# Antibody Fv variants against a bacterial DUF3806 domain-containing protein

The binder covered a patch of helices and adjoining loops in the N-terminal half of a bacterial DUF3806 domain-containing protein. A tryptophan and an asparagine lay near the middle of this surface, with glutamate-bearing loops on either side.

Target sequence: MEQRVEAPNDEDLARIERQREWVRGHFEPASQPLYEEYDQKLRLLDAILQNGWIEPSETWKLQSLGITLGDAFVQRCGFEWVSVEDEYGRDPALRLPGTTIILYPLTMISKRVERGESVDVYSLIDGVAQKADELRASLQQPT

Starting Fv, heavy and light variable domains: VH: QVQLVQSGAEVKKPGASVKVSCKAFGYISTNIAMHWVRQAPGQGLEWVGWILPLIKATNYAQKFQGRVTMTRDTSISTAYMELSRLRSDDTAVYYCARPSNRRSLEYIWGQGTMVTVSS VL: DIQMTQSPSSVSASVGDRVTIACRASESVYNRLNWYQQRPGKAPQLLIYAASNLYSGVPSRFSGSGSGTDFTLTINSLQPEDFATYYCQQGSIDSVTFGGGTKLEIK

Numbering runs sequentially along each chain and does not follow an antibody scheme. All structures and binding effects described here were computed, not measured.

In the starting model, CDR-H1 lay against target Q50 and N51, while CDR-H2 covered the stretch from target H26 to L34 and reached R43 and A47. CDR-L1 faced target G52 to S57, and CDR-L3 met target W22, H26, I48 and K61. Both chains contacted target W53. Each variant was compared with the baseline, the best design up to that point.

## 1. Light-chain R32->H + S92->V

Light-chain R32->H + S92->V was predicted to bind worse than the starting design. In CDR-L1, R32 had formed a salt bridge with target E55, hydrogen-bonded to the G52 backbone and rested against W53. Light-chain S92, in CDR-L3, had only grazed W53. The variant could not be placed reliably on the target. A shorter, mostly neutral histidine would plausibly lose the salt bridge, but the two mutations were not separated.

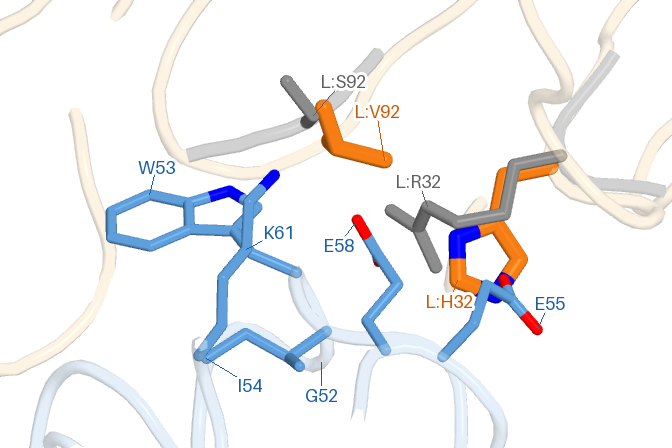
Light-chain R32->H + S92->V laid onto the earlier design's pose, with old side chains in gray, new ones in orange, and target G52, W53, E55 and their neighbours in blue. In every panel, a dashed line is a polar contact in that particular model; the discussion ignores those that don't recur across predictions.

## 2. Heavy-chain A33->Q

Predicted binding was worse with heavy-chain A33->Q. This CDR-H1 alanine had sat against target W53 while its backbone hydrogen-bonded to N51. No dependable binding geometry emerged for the variant. With the main chain so close to the target, there may have been too little room for glutamine.

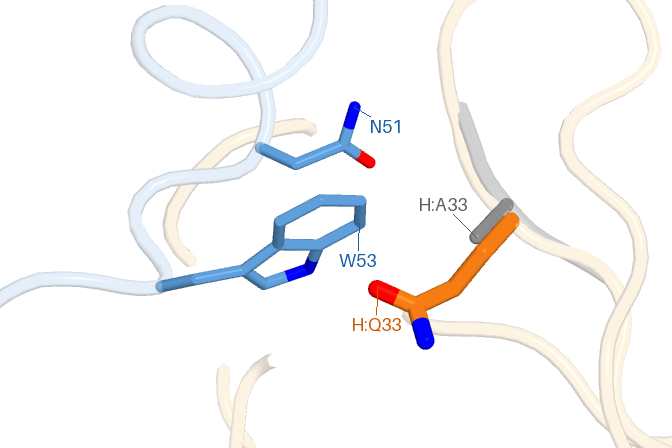
Heavy-chain A33->Q beside target N51 and W53.

## 3. Heavy-chain R102->L + light-chain R32->N

The variant carrying heavy-chain R102->L + light-chain R32->N was predicted to bind worse. The heavy-chain arginine, in CDR-H3, had leaned on target Q50, and the light-chain arginine had engaged G52, W53 and E55. The new complex was too uncertain to interpret. Removing positive charge opposite an acidic surface could explain the result, though neither mutation could be blamed individually.

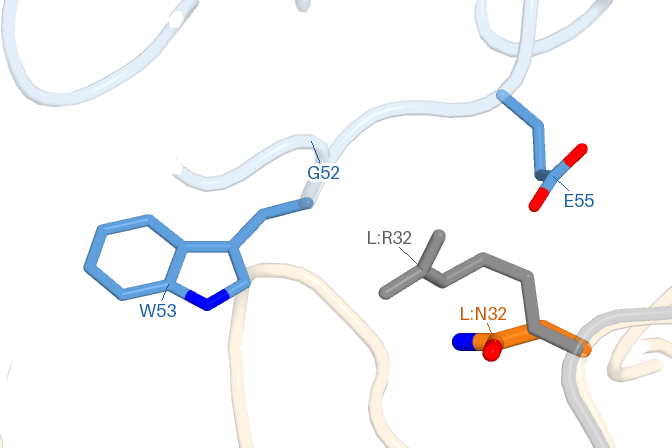
Light-chain R32->N laid onto the earlier design's pose, near target G52, W53 and E55.

## 4. Light-chain D94->E

With light-chain D94->E, the Fv was predicted to bind far better, and it became the baseline. Both aspartate and glutamate at this CDR-L3 position formed a salt bridge with target K61. Elsewhere, heavy-chain W50 lost its contact with target H26. The contacts did not explain so large a gain, although the extra methylene may have let the carboxylate reach the target with less strain.

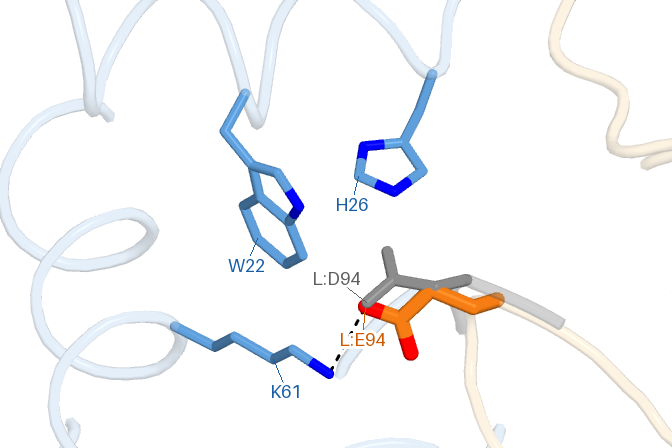
Light-chain D94->E with target W22, H26 and K61.

## 5. Heavy-chain K56->H + light-chain R32->Y

Combining heavy-chain K56->H + light-chain R32->Y made predicted binding far worse. In CDR-H2, K56 had shared a backbone-to-backbone hydrogen bond with target E28 and lain against S31 and L34. Light-chain R32 had paired with target E55. Modelling gave no trustworthy arrangement for the variant. Both mutations exchanged a flexible, positively charged side chain for a ring, and either could have contributed.

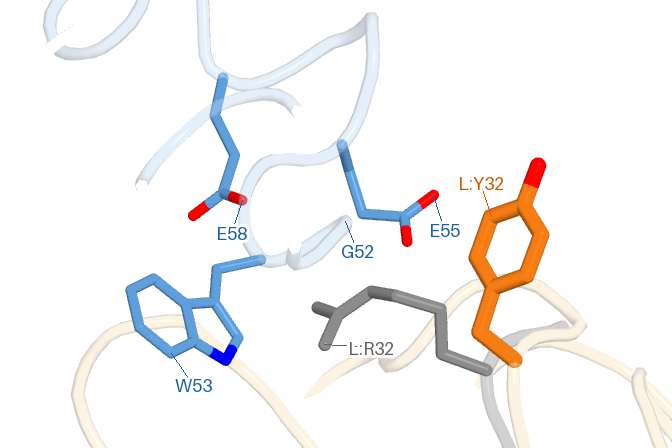
Light-chain R32->Y laid onto the earlier design's pose, with target G52, W53, E55 and E58.

## 6. Heavy-chain I55->V + light-chain Y30->I

Heavy-chain I55->V + light-chain Y30->I was predicted to bind better, and both mutations were carried forward. The CDR-H2 valine kept the isoleucine's contacts with target F27 and R43 and added L44, while nearby heavy-chain L52 gained contact with target W53. In CDR-L1, the new isoleucine rested on target E55 as the tyrosine had. The smaller valine may have let CDR-H2 settle closer, but neither mutation was tested alone.

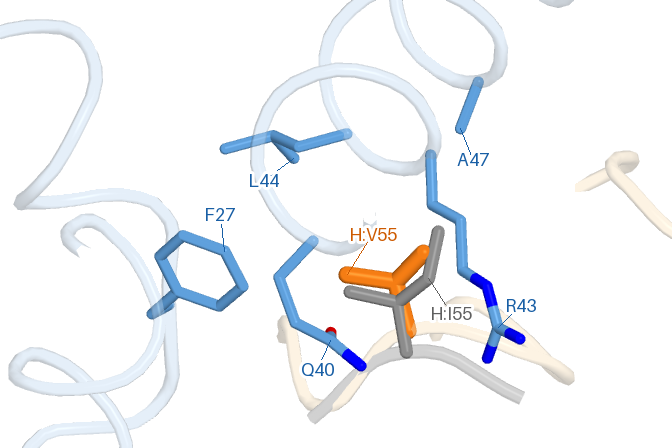
Heavy-chain I55->V among target F27, Q40, R43, L44 and A47.

## 7. Light-chain E94->W

After light-chain E94->W, the design was predicted to bind far worse. The glutamate had formed a salt bridge with target K61, whereas the tryptophan variant had no well-defined position on the target. A bulky, neutral indole cannot replace a carboxylate's interactions, and it may also have crowded this edge of the site.

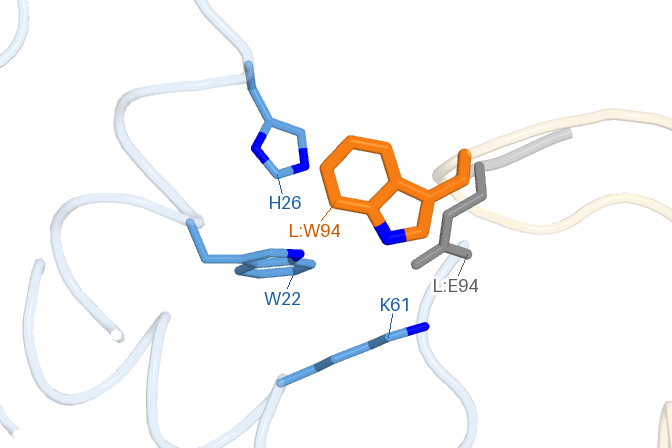
Light-chain E94->W near target W22, H26 and K61.

## 8. Light-chain S92->F

The prediction for light-chain S92->F was worse binding. Serine had only brushed target W53, and phenylalanine skimmed G52 through E55 without settling firmly. Light-chain E94 gained contact with target W53, but heavy-chain A33 lost its own, and light-chain I93 came away from target H26 and I48. The ring seemed to disturb the surrounding fit while adding little itself.

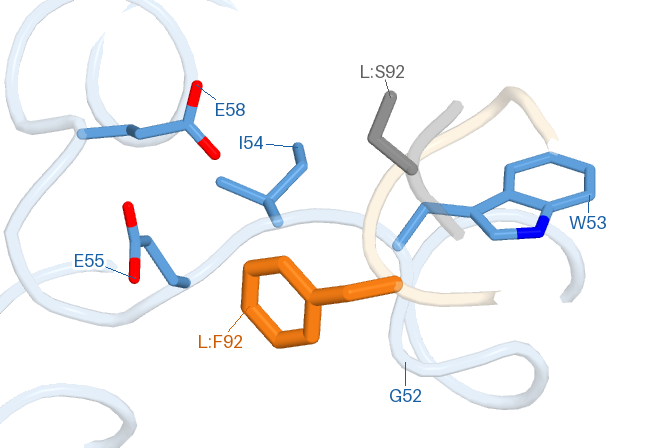
Light-chain S92->F alongside target G52, W53, I54, E55 and E58.

## 9. Heavy-chain N31->I

Heavy-chain N31->I was predicted to bind far worse. This CDR-H1 asparagine had hydrogen-bonded to target D46, touched Q50 and made a backbone hydrogen bond to N51. The variant's placement was unreliable. Isoleucine has no polar side-chain group to offer D46, and its branching near the main chain may have distorted the loop.

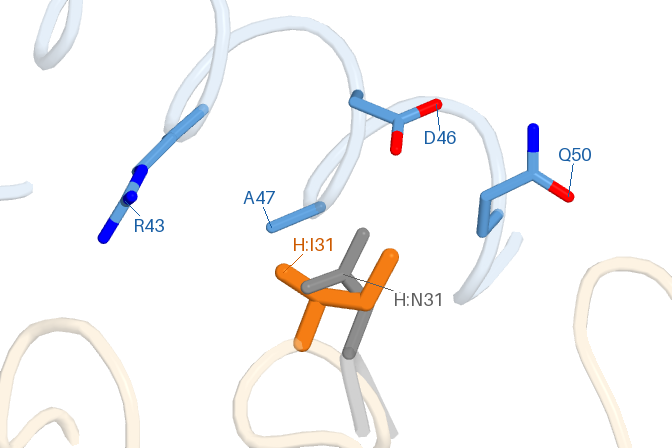
Heavy-chain N31->I facing target R43, D46, A47 and Q50.

## 10. Heavy-chain R103->E

The charge reversal heavy-chain R103->E left predicted binding far worse. The CDR-H3 arginine had made only glancing contact with target Q50, S118 and V119, and no convincing complex was obtained with glutamate. Such light contacts did not account for the loss. Repulsion from the acidic target or a change in loop shape were possible causes.

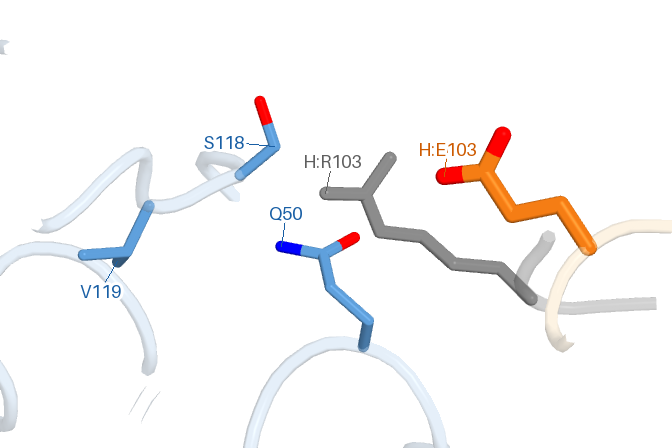
Heavy-chain R103->E with target Q50, S118 and V119.

## 11. Heavy-chain K56->H

On its own, heavy-chain K56->H was predicted to bind worse. Histidine preserved the backbone hydrogen bond to target E28 and the contacts with S31 and L34. However, heavy-chain V55 lost touch with target F27, and heavy-chain framework residue R72 lost its salt bridge to E28. The cost thus appeared to fall on neighbouring residues, perhaps through a small shift of the loop.

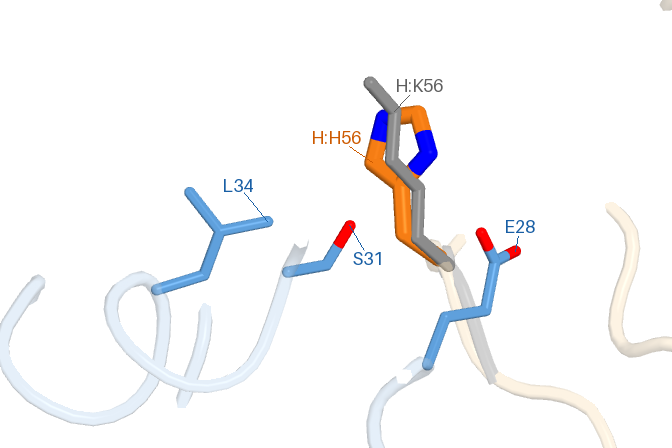
Heavy-chain K56->H against target E28, S31 and L34.

## 12. Heavy-chain K56->G + light-chain E94->D

Far worse binding was predicted for heavy-chain K56->G + light-chain E94->D. In the baseline, the lysine had met target E28, S31 and L34, and the glutamate had paired with K61. The variant's contacts could not be assigned with confidence. Glycine removed the lysine side chain, and aspartate undid the favorable mutation of variant 4, so both may have mattered.

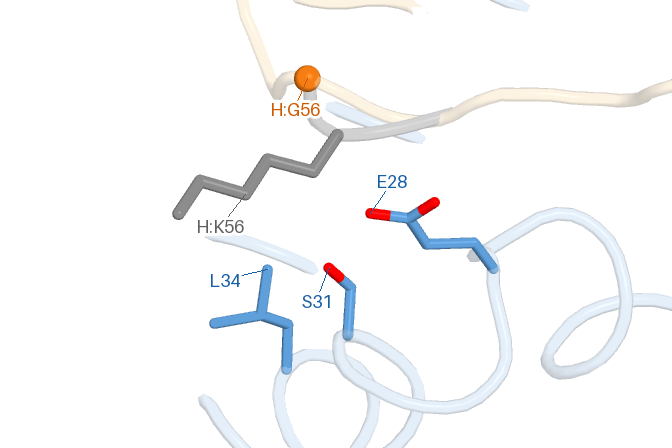
Heavy-chain K56->G near target E28, S31 and L34.

## 13. Heavy-chain N31->T + K56->G

The Fv with heavy-chain N31->T + K56->G was predicted to bind far worse. The asparagine had engaged target D46, Q50 and N51, and the lysine E28, S31 and L34. No stable placement was modelled after their replacement. Threonine is polar but shorter than asparagine and might not have reached D46, although its effect could not be separated from the glycine's.

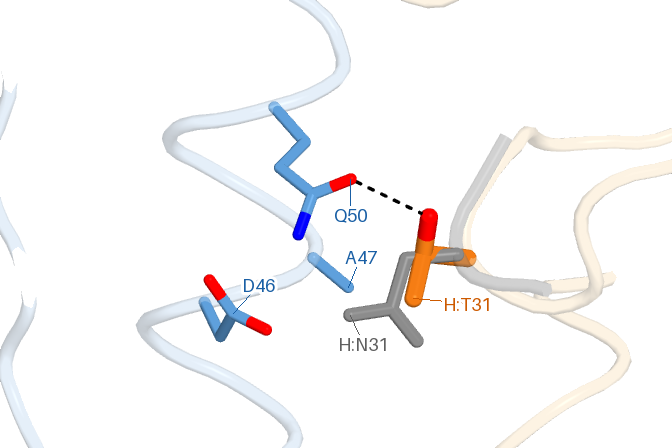
Heavy-chain N31->T beside target D46, A47 and Q50.

## 14. Heavy-chain V55->L

Heavy-chain V55->L gave a design predicted to bind worse. Leucine still touched target R43 and L44 but no longer F27, and the salt bridge between heavy-chain R72 and target E28 disappeared. The same losses had accompanied variant 11, suggesting that CDR-H2 fitted closely enough for even a modest change of shape to unseat it.

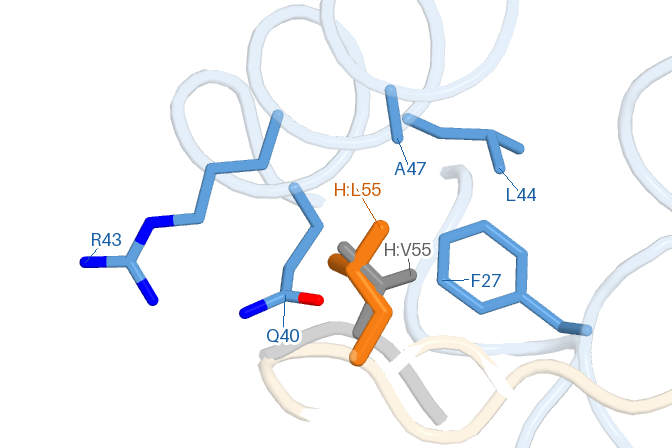
Heavy-chain V55->L among target F27, Q40, R43, L44 and A47.

## 15. Light-chain I93->Q

Light-chain I93->Q was predicted to bind better and joined the baseline. The CDR-L3 isoleucine had nestled among target W22, H26, I48 and W53, whereas glutamine made no persistent target contact. Its neighbour, light-chain E94, gave up the K61 salt bridge, hydrogen-bonded to target H26 and lay against H26 and W53. Heavy-chain A33 lost its W53 contact. The gain may therefore have been indirect, with glutamine allowing the adjacent glutamate a more favorable position.

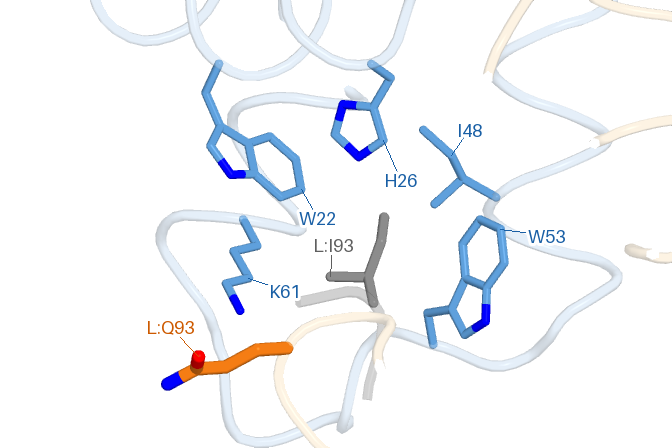
Light-chain I93->Q with target W22, H26, I48, W53 and K61.

## 16. Heavy-chain K56->G

As a single mutation, heavy-chain K56->G was predicted to bind far worse. The lysine had hydrogen-bonded to target E28 through its backbone and rested on S31 and L34, while the glycine variant could not be positioned with any certainty. Glycine can still make backbone hydrogen bonds, so lost side-chain packing or a looser loop was the likelier cause. This mutation may also have accounted for much of the decline in variants 12 and 13.

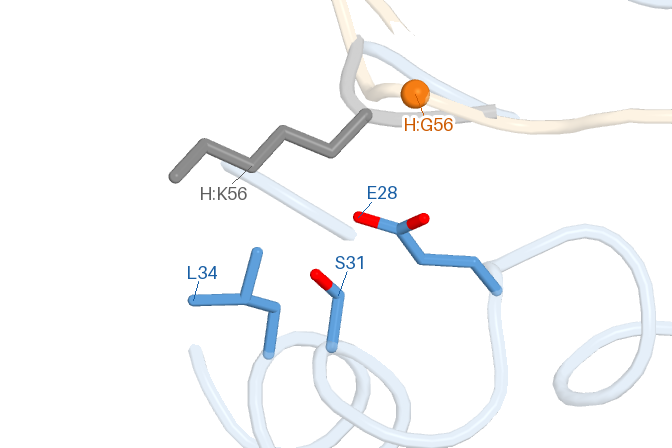
Heavy-chain K56->G opposite target E28, S31 and L34.

## 17. Heavy-chain I32->L + light-chain N31->S

Predicted binding was about the same with heavy-chain I32->L + light-chain N31->S, so the baseline was kept. In CDR-H1, leucine lay against target Q50 and N51 just as isoleucine had. In CDR-L1, asparagine had scarcely reached target E55, and serine made no lasting contact. A conservative swap paired with a peripheral one was consistent with little change.

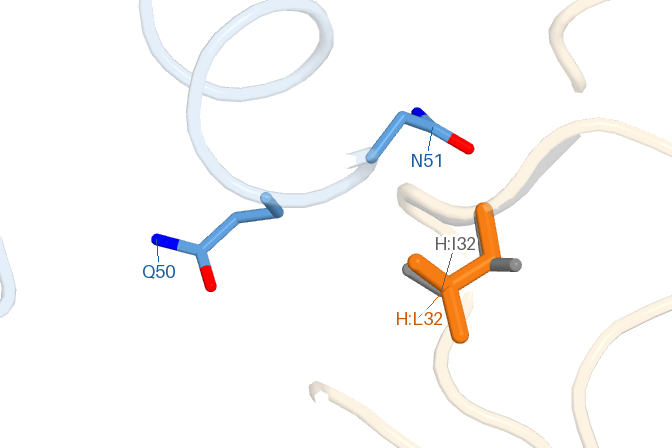
Heavy-chain I32->L next to target Q50 and N51.

## The final design

Variant 15 was the best overall, carrying heavy-chain I55->V and light-chain Y30->I + I93->Q + D94->E. It was predicted to bind far better than the start, and its interface was modelled with confidence.

Final sequence: VH: QVQLVQSGAEVKKPGASVKVSCKAFGYISTNIAMHWVRQAPGQGLEWVGWILPLVKATNYAQKFQGRVTMTRDTSISTAYMELSRLRSDDTAVYYCARPSNRRSLEYIWGQGTMVTVSS VL: DIQMTQSPSSVSASVGDRVTIACRASESVINRLNWYQQRPGKAPQLLIYAASNLYSGVPSRFSGSGSGTDFTLTINSLQPEDFATYYCQQGSQESVTFGGGTKLEIK

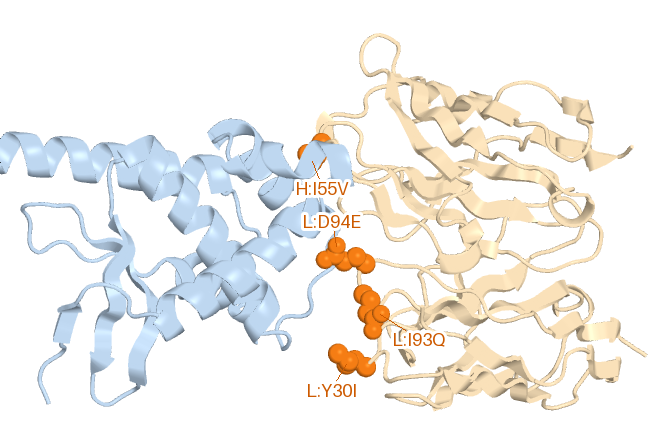
The whole final complex, with the target in pale blue, the binder in pale orange and side chains that differ from the start as orange spheres.

## What the target wanted from a binder

In CDR-H2, the predictions favored a compact hydrophobic residue at heavy-chain position 55, with valine against target F27, R43 and L44, and the long, flexible lysine at position 56, beside target E28, S31 and L34. Leucine at 55 and histidine or especially glycine at 56 were disfavored. Heavy-chain R72 supplied a positive partner for target E28, and heavy-chain W50 and L52 covered target W53, although these three were never varied.

CDR-H1 held target N51 through backbone hydrogen bonds. Here the predictions favored polar asparagine over isoleucine at heavy-chain position 31 and small alanine over glutamine at 33, while position 32 appeared to accept isoleucine or leucine.

On the light chain, the clearest preference was for glutamate at 94, over both shorter aspartate and bulky tryptophan, within reach of target H26, W53 and K61. Glutamine was favored over isoleucine at 93, and serine over phenylalanine at 92, so extra hydrophobic bulk in CDR-L3 did not improve predicted binding. Every variant replacing light-chain R32, the partner of target E55, fared worse, though each also carried another mutation. On balance, the predictions favored keeping that arginine and avoiding a negative charge at heavy-chain position 103.